The target is a bacterial IraD/Gp25-like domain-containing protein: MDSARVYGRGMAFPPRVGADGRIAWSEGEPNVREAIRIVLSTEPGERLRLPAFGAGLRRFLFEPNTLATHTLIRQTIAEALKRWEPRIQVEAVEVQVDEADAESALATITYRLVATQVQERVSLRVGVSA

The starting binder is a nanobody (VHH): DVQLQASGGGSVQAGGSLRLSCVASQNIFGLLGMGWYRQVPGSQRERVALIGLDRTKYAGSVEGRFTISRDNAKNSIYLQMNNLKPEDSAVYYCRAFLFGVYWGQGTQVTVSS

Structure prediction before any mutation:
Amino acid sequence: MDSARVYGRGMAFPPRVGADGRIAWSEGEPNVREAIRIVLSTEPGERLRLPAFGAGLRRFLFEPNTLATHTLIRQTIAEALKRWEPRIQVEAVEVQVDEADAESALATITYRLVATQVQERVSLRVGVSA
Amino acid sequence: DVQLQASGGGSVQAGGSLRLSCVASQNIFGLLGMGWYRQVPGSQRERVALIGLDRTKYAGSVEGRFTISRDNAKNSIYLQMNNLKPEDSAVYYCRAFLFGVYWGQGTQVTVSS
Repeated sequence: MDSARVYGRGMAFPPRVGADGRIAWSEGEPNVREAIRIVLSTEPGERLRLPAFGAGLRRFLFEPNTLATHTLIRQTIAEALKRWEPRIQVEAVEVQVDEADAESALATITYRLVATQVQERVSLRVGVSA
Repeated sequence: DVQLQASGGGSVQAGGSLRLSCVASQNIFGLLGMGWYRQVPGSQRERVALIGLDRTKYAGSVEGRFTISRDNAKNSIYLQMNNLKPEDSAVYYCRAFLFGVYWGQGTQVTVSS
């Protein structure tokens, strides 16, 4: 499959041709960290031209901040990144009550960049205020 | 970053009404979880109301008197507060639950006996 037609492979948007006629790859492509945040903050159906895109983490807002909810959040994050961000291999997703905010679950994602094999981490908060 | 601007506070006698507004600095789609909180000096901030994708939730102390609503075209949420009581006096804050902790500046509500 042509990588330019697979939005989840690190090319969230098609490359652009700059004013000088050159390809503007780096200007049109979000970095990996930003792409992870975009995928995880997007609800399916929110993008009219790509309604399957996103993770659906906002649905947990009314769920209790329990181990069972954390398991579902972890699975949702891993599945969304596997589908929509091919530049990484997700190695772990850990979810726990946010010590600074009992109405949030803190998700920590450990991933490896496929191209460089460098391991990285990113964290985000999911609202869980049942 | 999302910036939130809360307004509509003021002074009112018990039994009166006020409507708070919170405007977001970015396009907020109808899918964003948001809420209203309040705080009196010396106490922790308490949850008043939440609005999510398809439902709302209220603190027991305000249920039936307060209504949270959303206007996606104006990037805003509102808190209609009816039958206000002196114990509702507080600084009211709005919050967004997008992948970070985002709070608006507070707006003072003062309810006199």

The site combines a helical surface of the target, including Ser41, Arg58, Leu61 and Phe62, with a strand carrying Leu124 and Arg125 and acidic loop residues such as Asp101 and Glu103. The nanobody meets it with its three binding loops, CDR1 to CDR3, and part of its framework. Residues are numbered sequentially along each chain, without an antibody numbering scheme.

All structures and outcomes here are computed, and none has been confirmed by experiment. Each candidate edits the reference, the best binder so far, which at first is the starting sequence.

## Candidate 1

Q: The binder's Leu53 in CDR2 grazes target Glu43 and Arg58, while its Phe97 in CDR3 rests on target Leu61 and Gly127. What do Leu53→Trp and Phe97→Met do together?

A: The modelled interaction stays about the same, and neither edit is kept. Trp53 lies against target Glu43, Glu46 and Arg58, and Met97 against target Arg125, Val126 and Gly127. Binder Arg47 and Lys57 lose hydrogen bonds to the target backbone, so gains and losses may cancel.

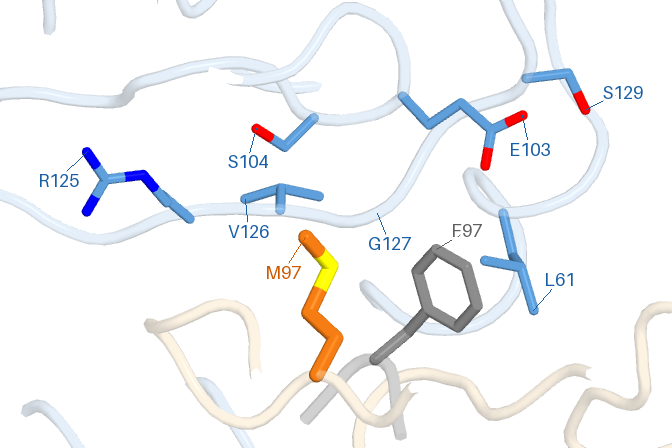
Phe97→Met near target Leu61, Arg125 and Gly127, with the old side chain gray, the new one orange and target residues blue. Only one of the repeated predictions is pictured each time, with dashes for its possible hydrogen bonds; the discussion ignores those that don't recur across predictions.

## Candidate 2

Q: The binder's Gly33 in CDR1 just brushes target Leu61, and its Arg95 in CDR3 forms salt bridges with target Asp101 and Glu103. How does Gly33→Arg with Arg95→Tyr fare?

A: This candidate is far less likely to bind, by the model, and is dropped. No reliable pose emerges. Arginine may crowd the space at 33, and tyrosine cannot replace a positive charge at 95; either could be responsible.

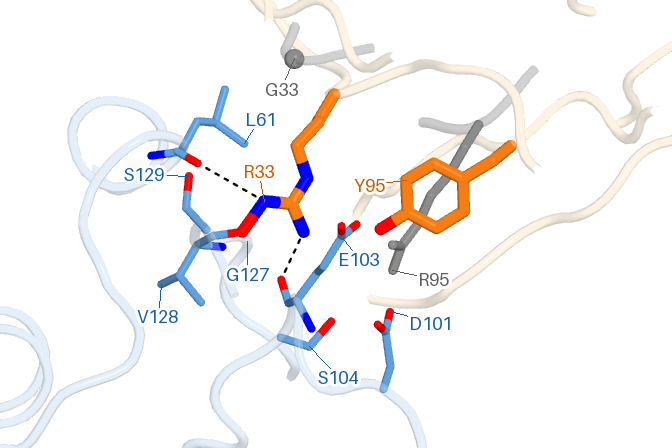
Gly33→Arg and Arg95→Tyr, with target Leu61, Asp101 and Glu103.

## Candidate 3

Q: What happens with Leu53→Gln alone, at the binder position that skims target Glu43 and Arg58?

A: Little changes in the modelled interaction, so the reference stands. Gln53 makes a hydrogen bond to target Arg58. Such a bond may add little if it merely replaces one that both groups could make with water.

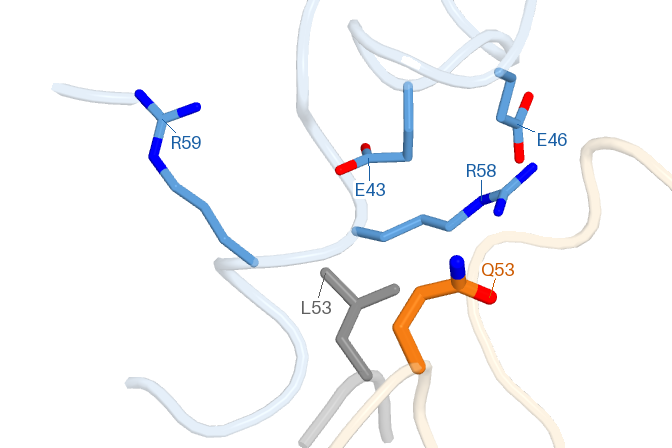
Leu53→Gln, with target Glu43, Glu46 and Arg58.

## Candidate 4

Q: Binder Gly33 and Phe97 both sit by target Leu61, with Phe97 also covering target Gly127. What follows from Gly33→Thr and Phe97→Val?

A: The modelled interaction gets much weaker, and both edits are discarded. The binder has no dependable placement. Both new side chains branch close to the backbone, which might strain these positions, but their effects cannot be separated.

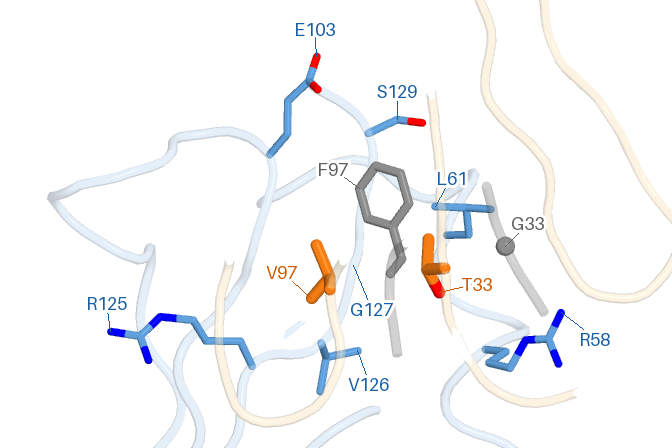
Phe97→Val and Gly33→Thr, with target Leu61, Val126 and Gly127.

## Candidate 5

Q: Binder Arg55 in CDR2 lies against target Phe62, and binder Arg95 pairs with target Asp101 and Glu103. What is the effect of Arg55→Thr plus Arg95→Ala?

A: By the model, binding becomes far less likely, and the reference is unchanged. The pose is too uncertain to read. Alanine cannot form salt bridges and threonine has little of arginine's reach, so two contact points are probably compromised at once.

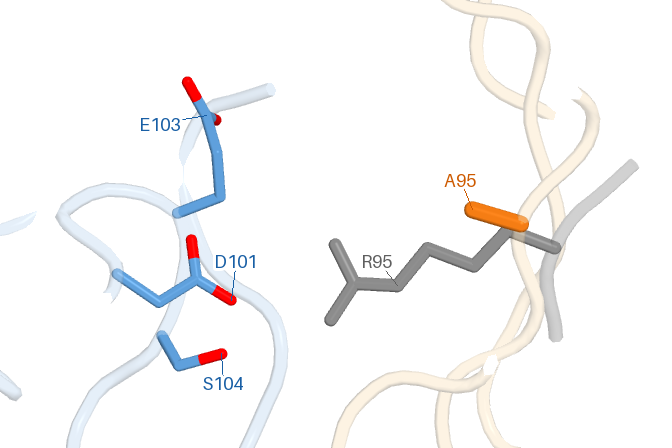
Arg95→Ala, with target Asp101, Glu103 and Ser104.

## Candidate 6

Q: Binder Leu50 and Arg55, both in CDR2, press against target Phe62. How does the binder respond to Leu50→Ser and Arg55→Phe?

A: The result is a far weaker modelled interaction, and the pair is set aside. No convincing complex forms. Serine removes hydrophobic surface beside the target's ring, and phenylalanine may be a poor substitute for a long, flexible arginine.

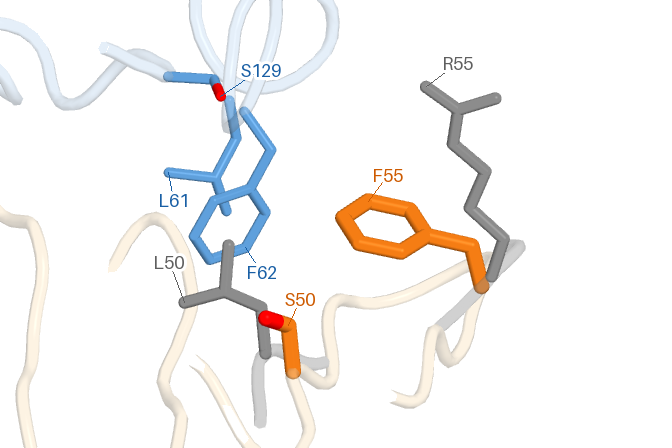
Arg55→Phe and Leu50→Ser, with target Leu61, Phe62 and Ser129.

## Candidate 7

Q: Binder Ile51 and Gly52 in CDR2 make only glancing contact with target Leu61 and Phe62. What comes of Ile51→Thr with Gly52→Phe?

A: The modelled interaction gets weaker, so neither edit carries forward. Phe52 reaches target Glu43, Arg58, Arg59, Leu61 and Phe62, while Thr51 only skims Phe62. The pose shifts: binder Arg47 trades target Ser129 for Val128, and binder Lys57 loses a hydrogen bond. The large ring may gain its contacts by pushing the binder out of position.

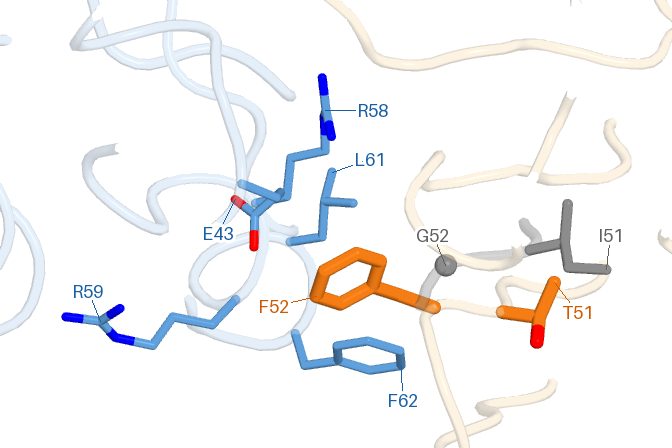
Gly52→Phe and Ile51→Thr, with target Arg58, Leu61 and Phe62.

## Candidate 8

Q: Binder Phe29 in CDR1 leans on target Glu46, and binder Arg95 bridges target Asp101 and Glu103. Where do Phe29→Tyr and Arg95→Trp lead?

A: The candidate is less likely to bind, by the model, and is not kept. Its pose is unreliable. Tyrosine adds only a hydroxyl, so the lost charge at 95 is the likelier cause, though that edit is not tested alone.

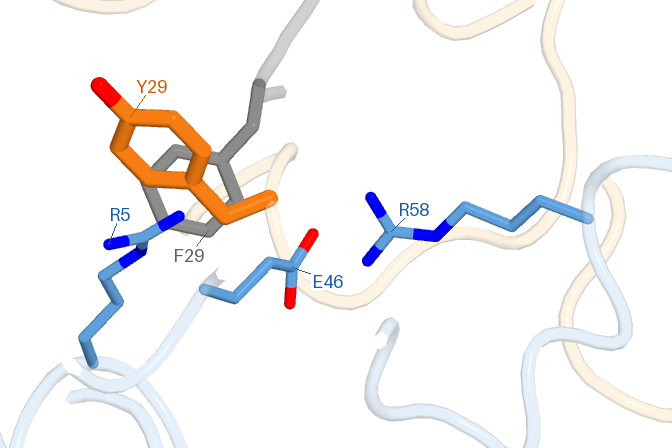
Phe29→Tyr, with target Arg5, Glu46 and Arg58.

## Candidate 9

Q: In CDR1, binder Phe29 touches target Glu46, and the backbone of binder Leu31 hydrogen-bonds to target Arg58. What do Phe29→Lys and Leu31→Tyr change?

A: Binding is about as likely as before, by the model, and the reference stays. Lys29 and Tyr31 both bond to target Arg58 through their backbones, and binder Leu32 gains contact with target Val126. Backbone bonds need no particular side chain, which may explain the tolerance.

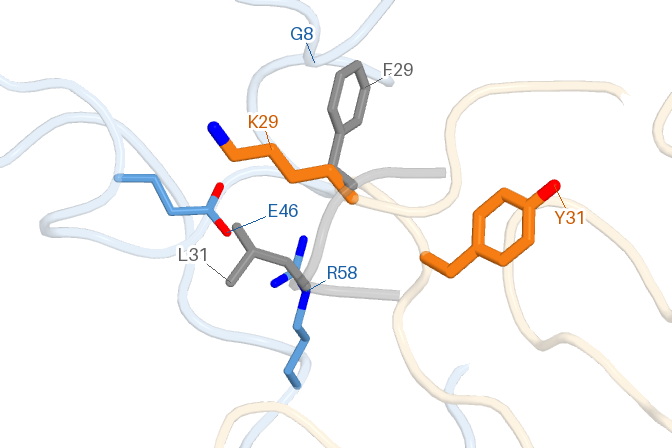
Phe29→Lys and Leu31→Tyr, with target Glu46 and Arg58, the old binder overlaid on the new pose.

## Candidate 10

Q: Binder Gly33 has only faint contact with target Leu61. What does Gly33→Leu do by itself?

A: It makes the modelled interaction much weaker and is discarded. No trustworthy pose remains. Arginine, threonine and leucine at 33 all accompany large losses, and this single edit suggests the position lacks room for such side chains or needs glycine's backbone freedom.

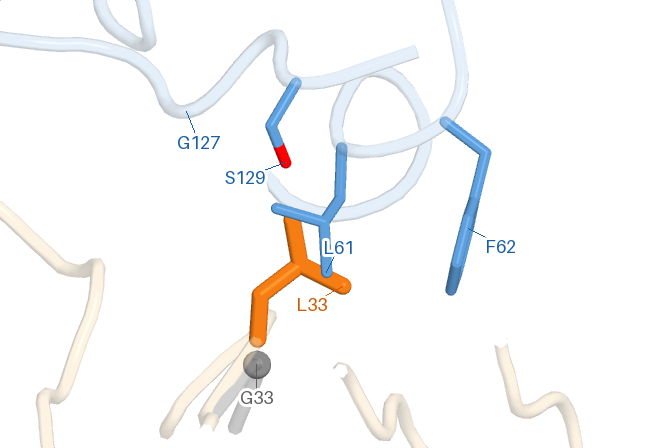
Gly33→Leu overlaid on the earlier design's pose, with target Leu61, Phe62 and Gly127.

## Candidate 11

Q: Binder Leu32 in CDR1 sits against target Arg58, and binder Arg55 against target Phe62. How do Leu32→Met and Arg55→Tyr turn out?

A: The model rates binding far less likely, and both edits are dropped. It cannot place the binder with confidence. Methionine is a fairly conservative replacement, so suspicion falls on position 55, without excluding 32.

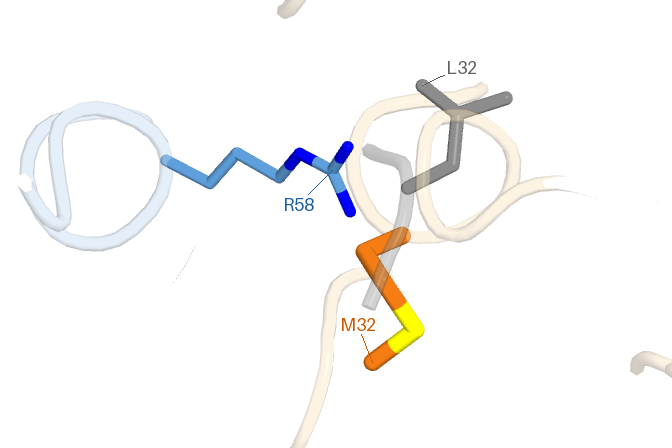
Leu32→Met overlaid on the earlier design's pose, with target Arg58.

## Candidate 12

Q: What does Arg55→Val do alone, at the binder position lying against target Phe62?

A: The modelled interaction weakens, and Arg55 stays. Again the pose is uncertain. Threonine, phenylalanine, tyrosine and valine here all appear in poorer candidates, so hydrophobic or aromatic surface seems insufficient. Arginine's length and positive charge, which can suit an aromatic face, may both matter.

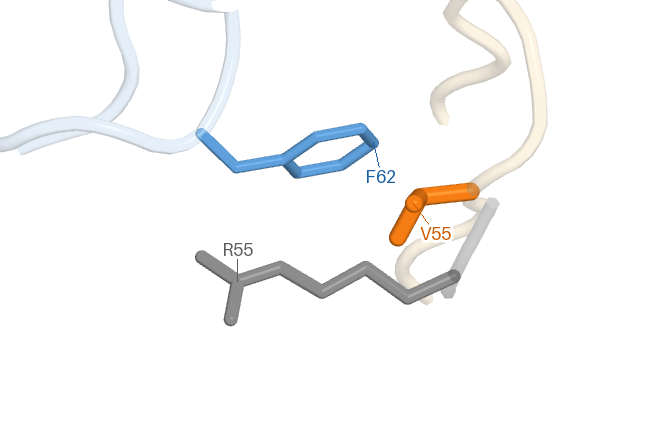
Arg55→Val, with target Phe62.

## Candidate 13

Q: Binder Phe99 in CDR3 rests on target Ser41 and Leu124. What is the result of Phe99→Leu?

A: The modelled interaction gets stronger, and this candidate becomes the reference. Leu99 keeps both contacts, adds target Arg37 and Leu40, and forms a backbone-to-backbone hydrogen bond with target Arg125. The smaller side chain probably settles better between helix and strand, letting the two backbones meet.

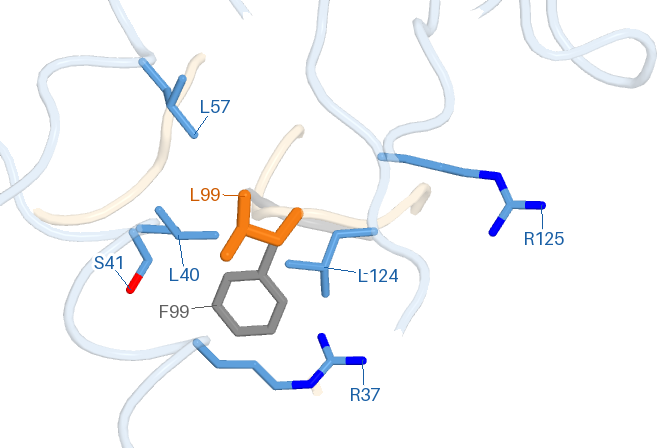
Phe99→Leu, with target Arg37, Leu40, Ser41, Leu124 and Arg125.

## Candidate 14

Q: In the reference, binder Leu53 grazes target Arg58, and binder Gly100 in CDR3 shares a backbone hydrogen bond with target Arg125. What do Leu53→Gly and Gly100→Asp bring?

A: The candidate is more likely to bind, by the model, and both edits enter the reference. Asp100 forms a salt bridge with target Arg125, while Gly53 remains marginal. Binder Leu32 gains a backbone bond to target Arg58, and binder Arg47 leaves target Ser129 and Ala130 to lie against Glu103. The new charge pair is a plausible cause, but the edits are not separated.

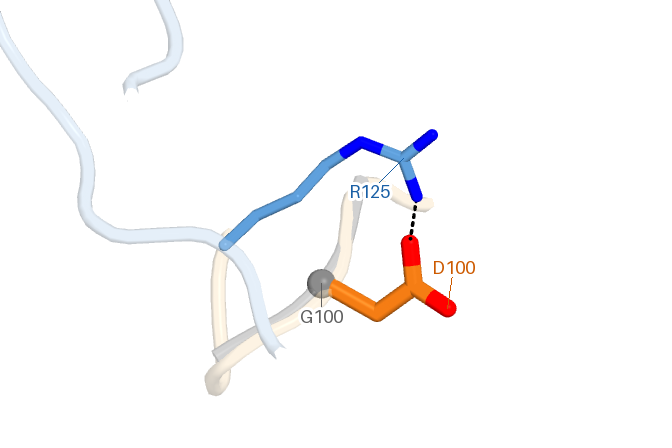
Gly100→Asp, with target Arg125.

## Candidate 15

Q: Binder Gly30 in CDR1 scarcely meets target Ser41, and binder Lys57 in CDR2 lies on target Phe62. How does Gly30→Leu with Lys57→Glu compare?

A: A stronger modelled interaction makes this the new reference. Leu30 still only brushes target Ser41, Glu57 still lies on target Phe62, and binder Arg47 gains a hydrogen bond to the backbone of target Val128. These small changes do not clearly explain the gain.

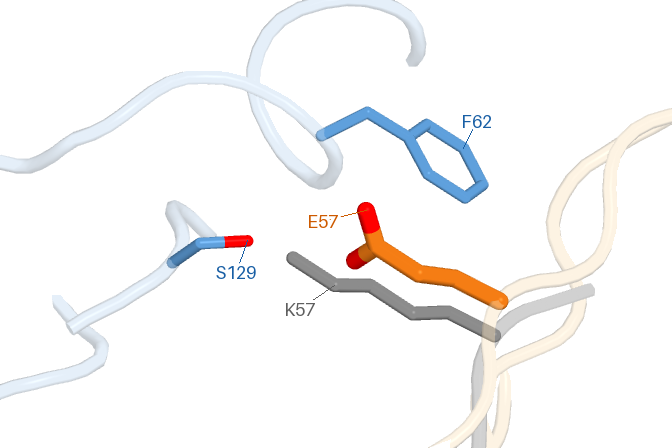
Lys57→Glu, with target Phe62 and Ser129.

## Candidate 16

Q: Binder Gly52 lightly touches target Arg58 and Phe62, and binder Phe97 covers target Leu61 and Gly127. What happens with Gly52→Ala and Phe97→Asp?

A: Binding becomes more likely, by the model, and both edits join the reference. Ala52 fits against target Arg58 and Phe62, and Asp97 retains the contact with target Leu61. Binder Val101 now meets target Arg125, while binder Arg95 exchanges its salt bridge with target Glu103 for a bond to that residue's backbone. A methyl may fill space at 52 that a ring overfills, though neither edit can be credited alone.

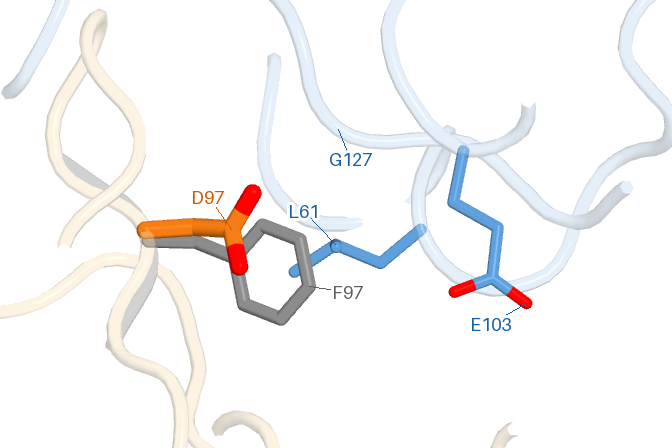
Phe97→Asp, with target Leu61, Glu103 and Gly127.

## Candidate 17

Q: Binder Gly53 now sits at the edge of target Arg58, and binder Asp97 against target Leu61. What follows from Gly53→Asp and Asp97→Asn?

A: The modelled interaction gets far weaker, leaving the reference as it is. Asp53 forms a salt bridge with target Arg58 but comes close to the negative target Glu43. Asn97 bonds to the backbone of target Arg125, and a backbone bond to target Arg58 passes from binder Leu32 to Phe29. Repulsion at 53 may outweigh the new bonds, though losing the charge at 97 could also contribute.

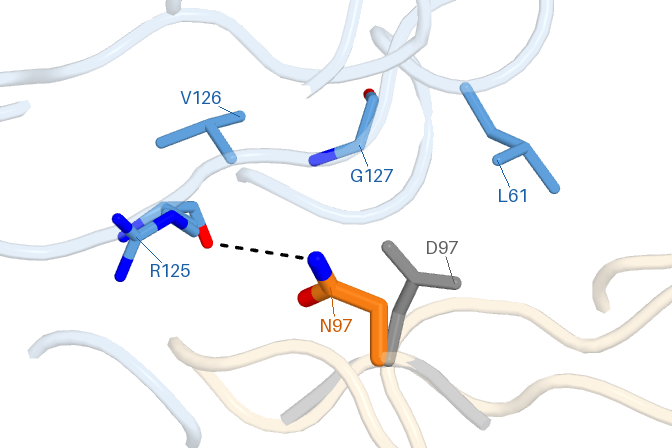
Asp97→Asn, with target Leu61, Arg125 and Gly127.

## Candidate 18

Q: Binder Leu31 bonds through its backbone to target Arg58. Binder Leu99 nestles among target Arg37, Leu40, Ser41 and Leu124 and bonds to the backbone of target Arg125. What do Leu31→Phe and Leu99→Phe do?

A: By the model, this candidate is much less likely to bind, and it is discarded. Phe31 keeps its backbone bond, but Phe99 loses target Ser41 and the bond to Arg125. Despite some new packing elsewhere, binder Tyr37 also loses its hydrogen bond to target Glu103. Position 99 is the likelier cause, given the single edit in candidate 13 and the tolerated ring at 31 in candidate 9.

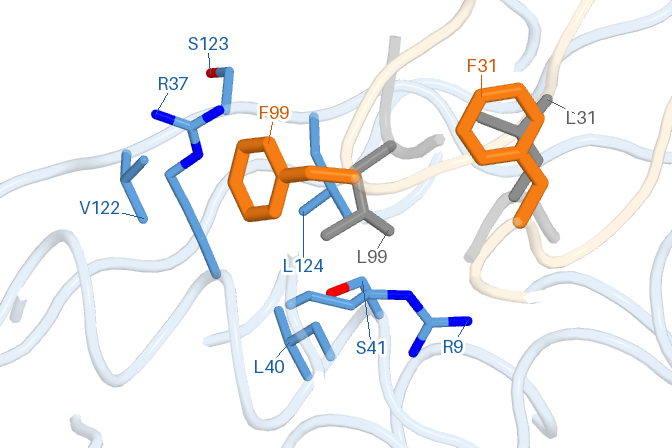
Leu99→Phe and Leu31→Phe, with target Arg37, Leu40, Ser41 and Leu124.

## The resulting design

Candidate 16 is the best overall, carrying Gly30→Leu, Gly52→Ala, Leu53→Gly, Lys57→Glu, Phe97→Asp, Phe99→Leu and Gly100→Asp. Its modelled interaction is far stronger than that of the starting binder, and its interface is predicted with confidence.

Its sequence is: DVQLQASGGGSVQAGGSLRLSCVASQNIFLLLGMGWYRQVPGSQRERVALIAGDRTEYAGSVEGRFTISRDNAKNSIYLQMNNLKPEDSAVYYCRADLLDVYWGQGTQVTVSS

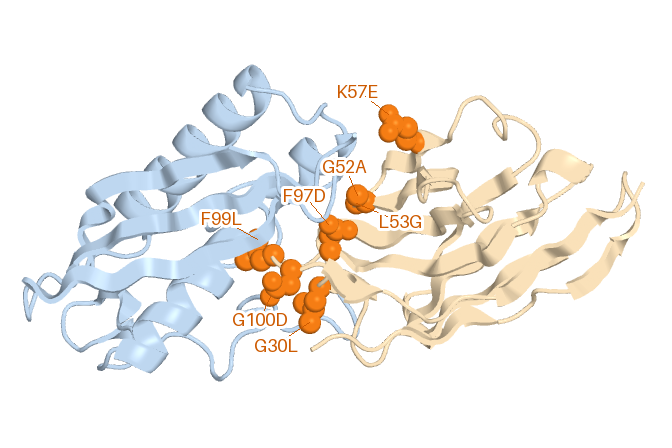
The whole final complex, with the target pale blue, the binder pale orange and side chains that differ from the start as orange spheres.

## What this target wants

In CDR3, the predictions favor leucine over phenylalanine at binder position 99, seated among target Arg37, Leu40, Ser41 and Leu124. Charges complement the target on either side: binder Asp100 pairs with target Arg37 and Arg125, while binder Arg95 pairs with target Asp101 and hydrogen-bonds to Glu103 and Ser104. Binder Asp97 shows that contact with target Leu61 need not come from a ring. Support for 95, 97 and 100 comes only from paired edits.

Around target Leu61 and Phe62, the predictions favor keeping binder Gly33 and Arg55, each backed by a single edit, along with hydrophobic Leu50 and a small residue such as alanine at 52. Binder Leu31 and Leu32 hold target Arg58 through backbone bonds, and framework Tyr37 and Arg47 engage target Glu103.

The predictions argue against adding bulk at binder position 33 or replacing Arg55 and, less directly, against removing the positive charge at 95, placing a large ring at 52 or putting an acid at 53 near target Glu43. They favor snug fit and compatible neighboring charges over simply adding contacts.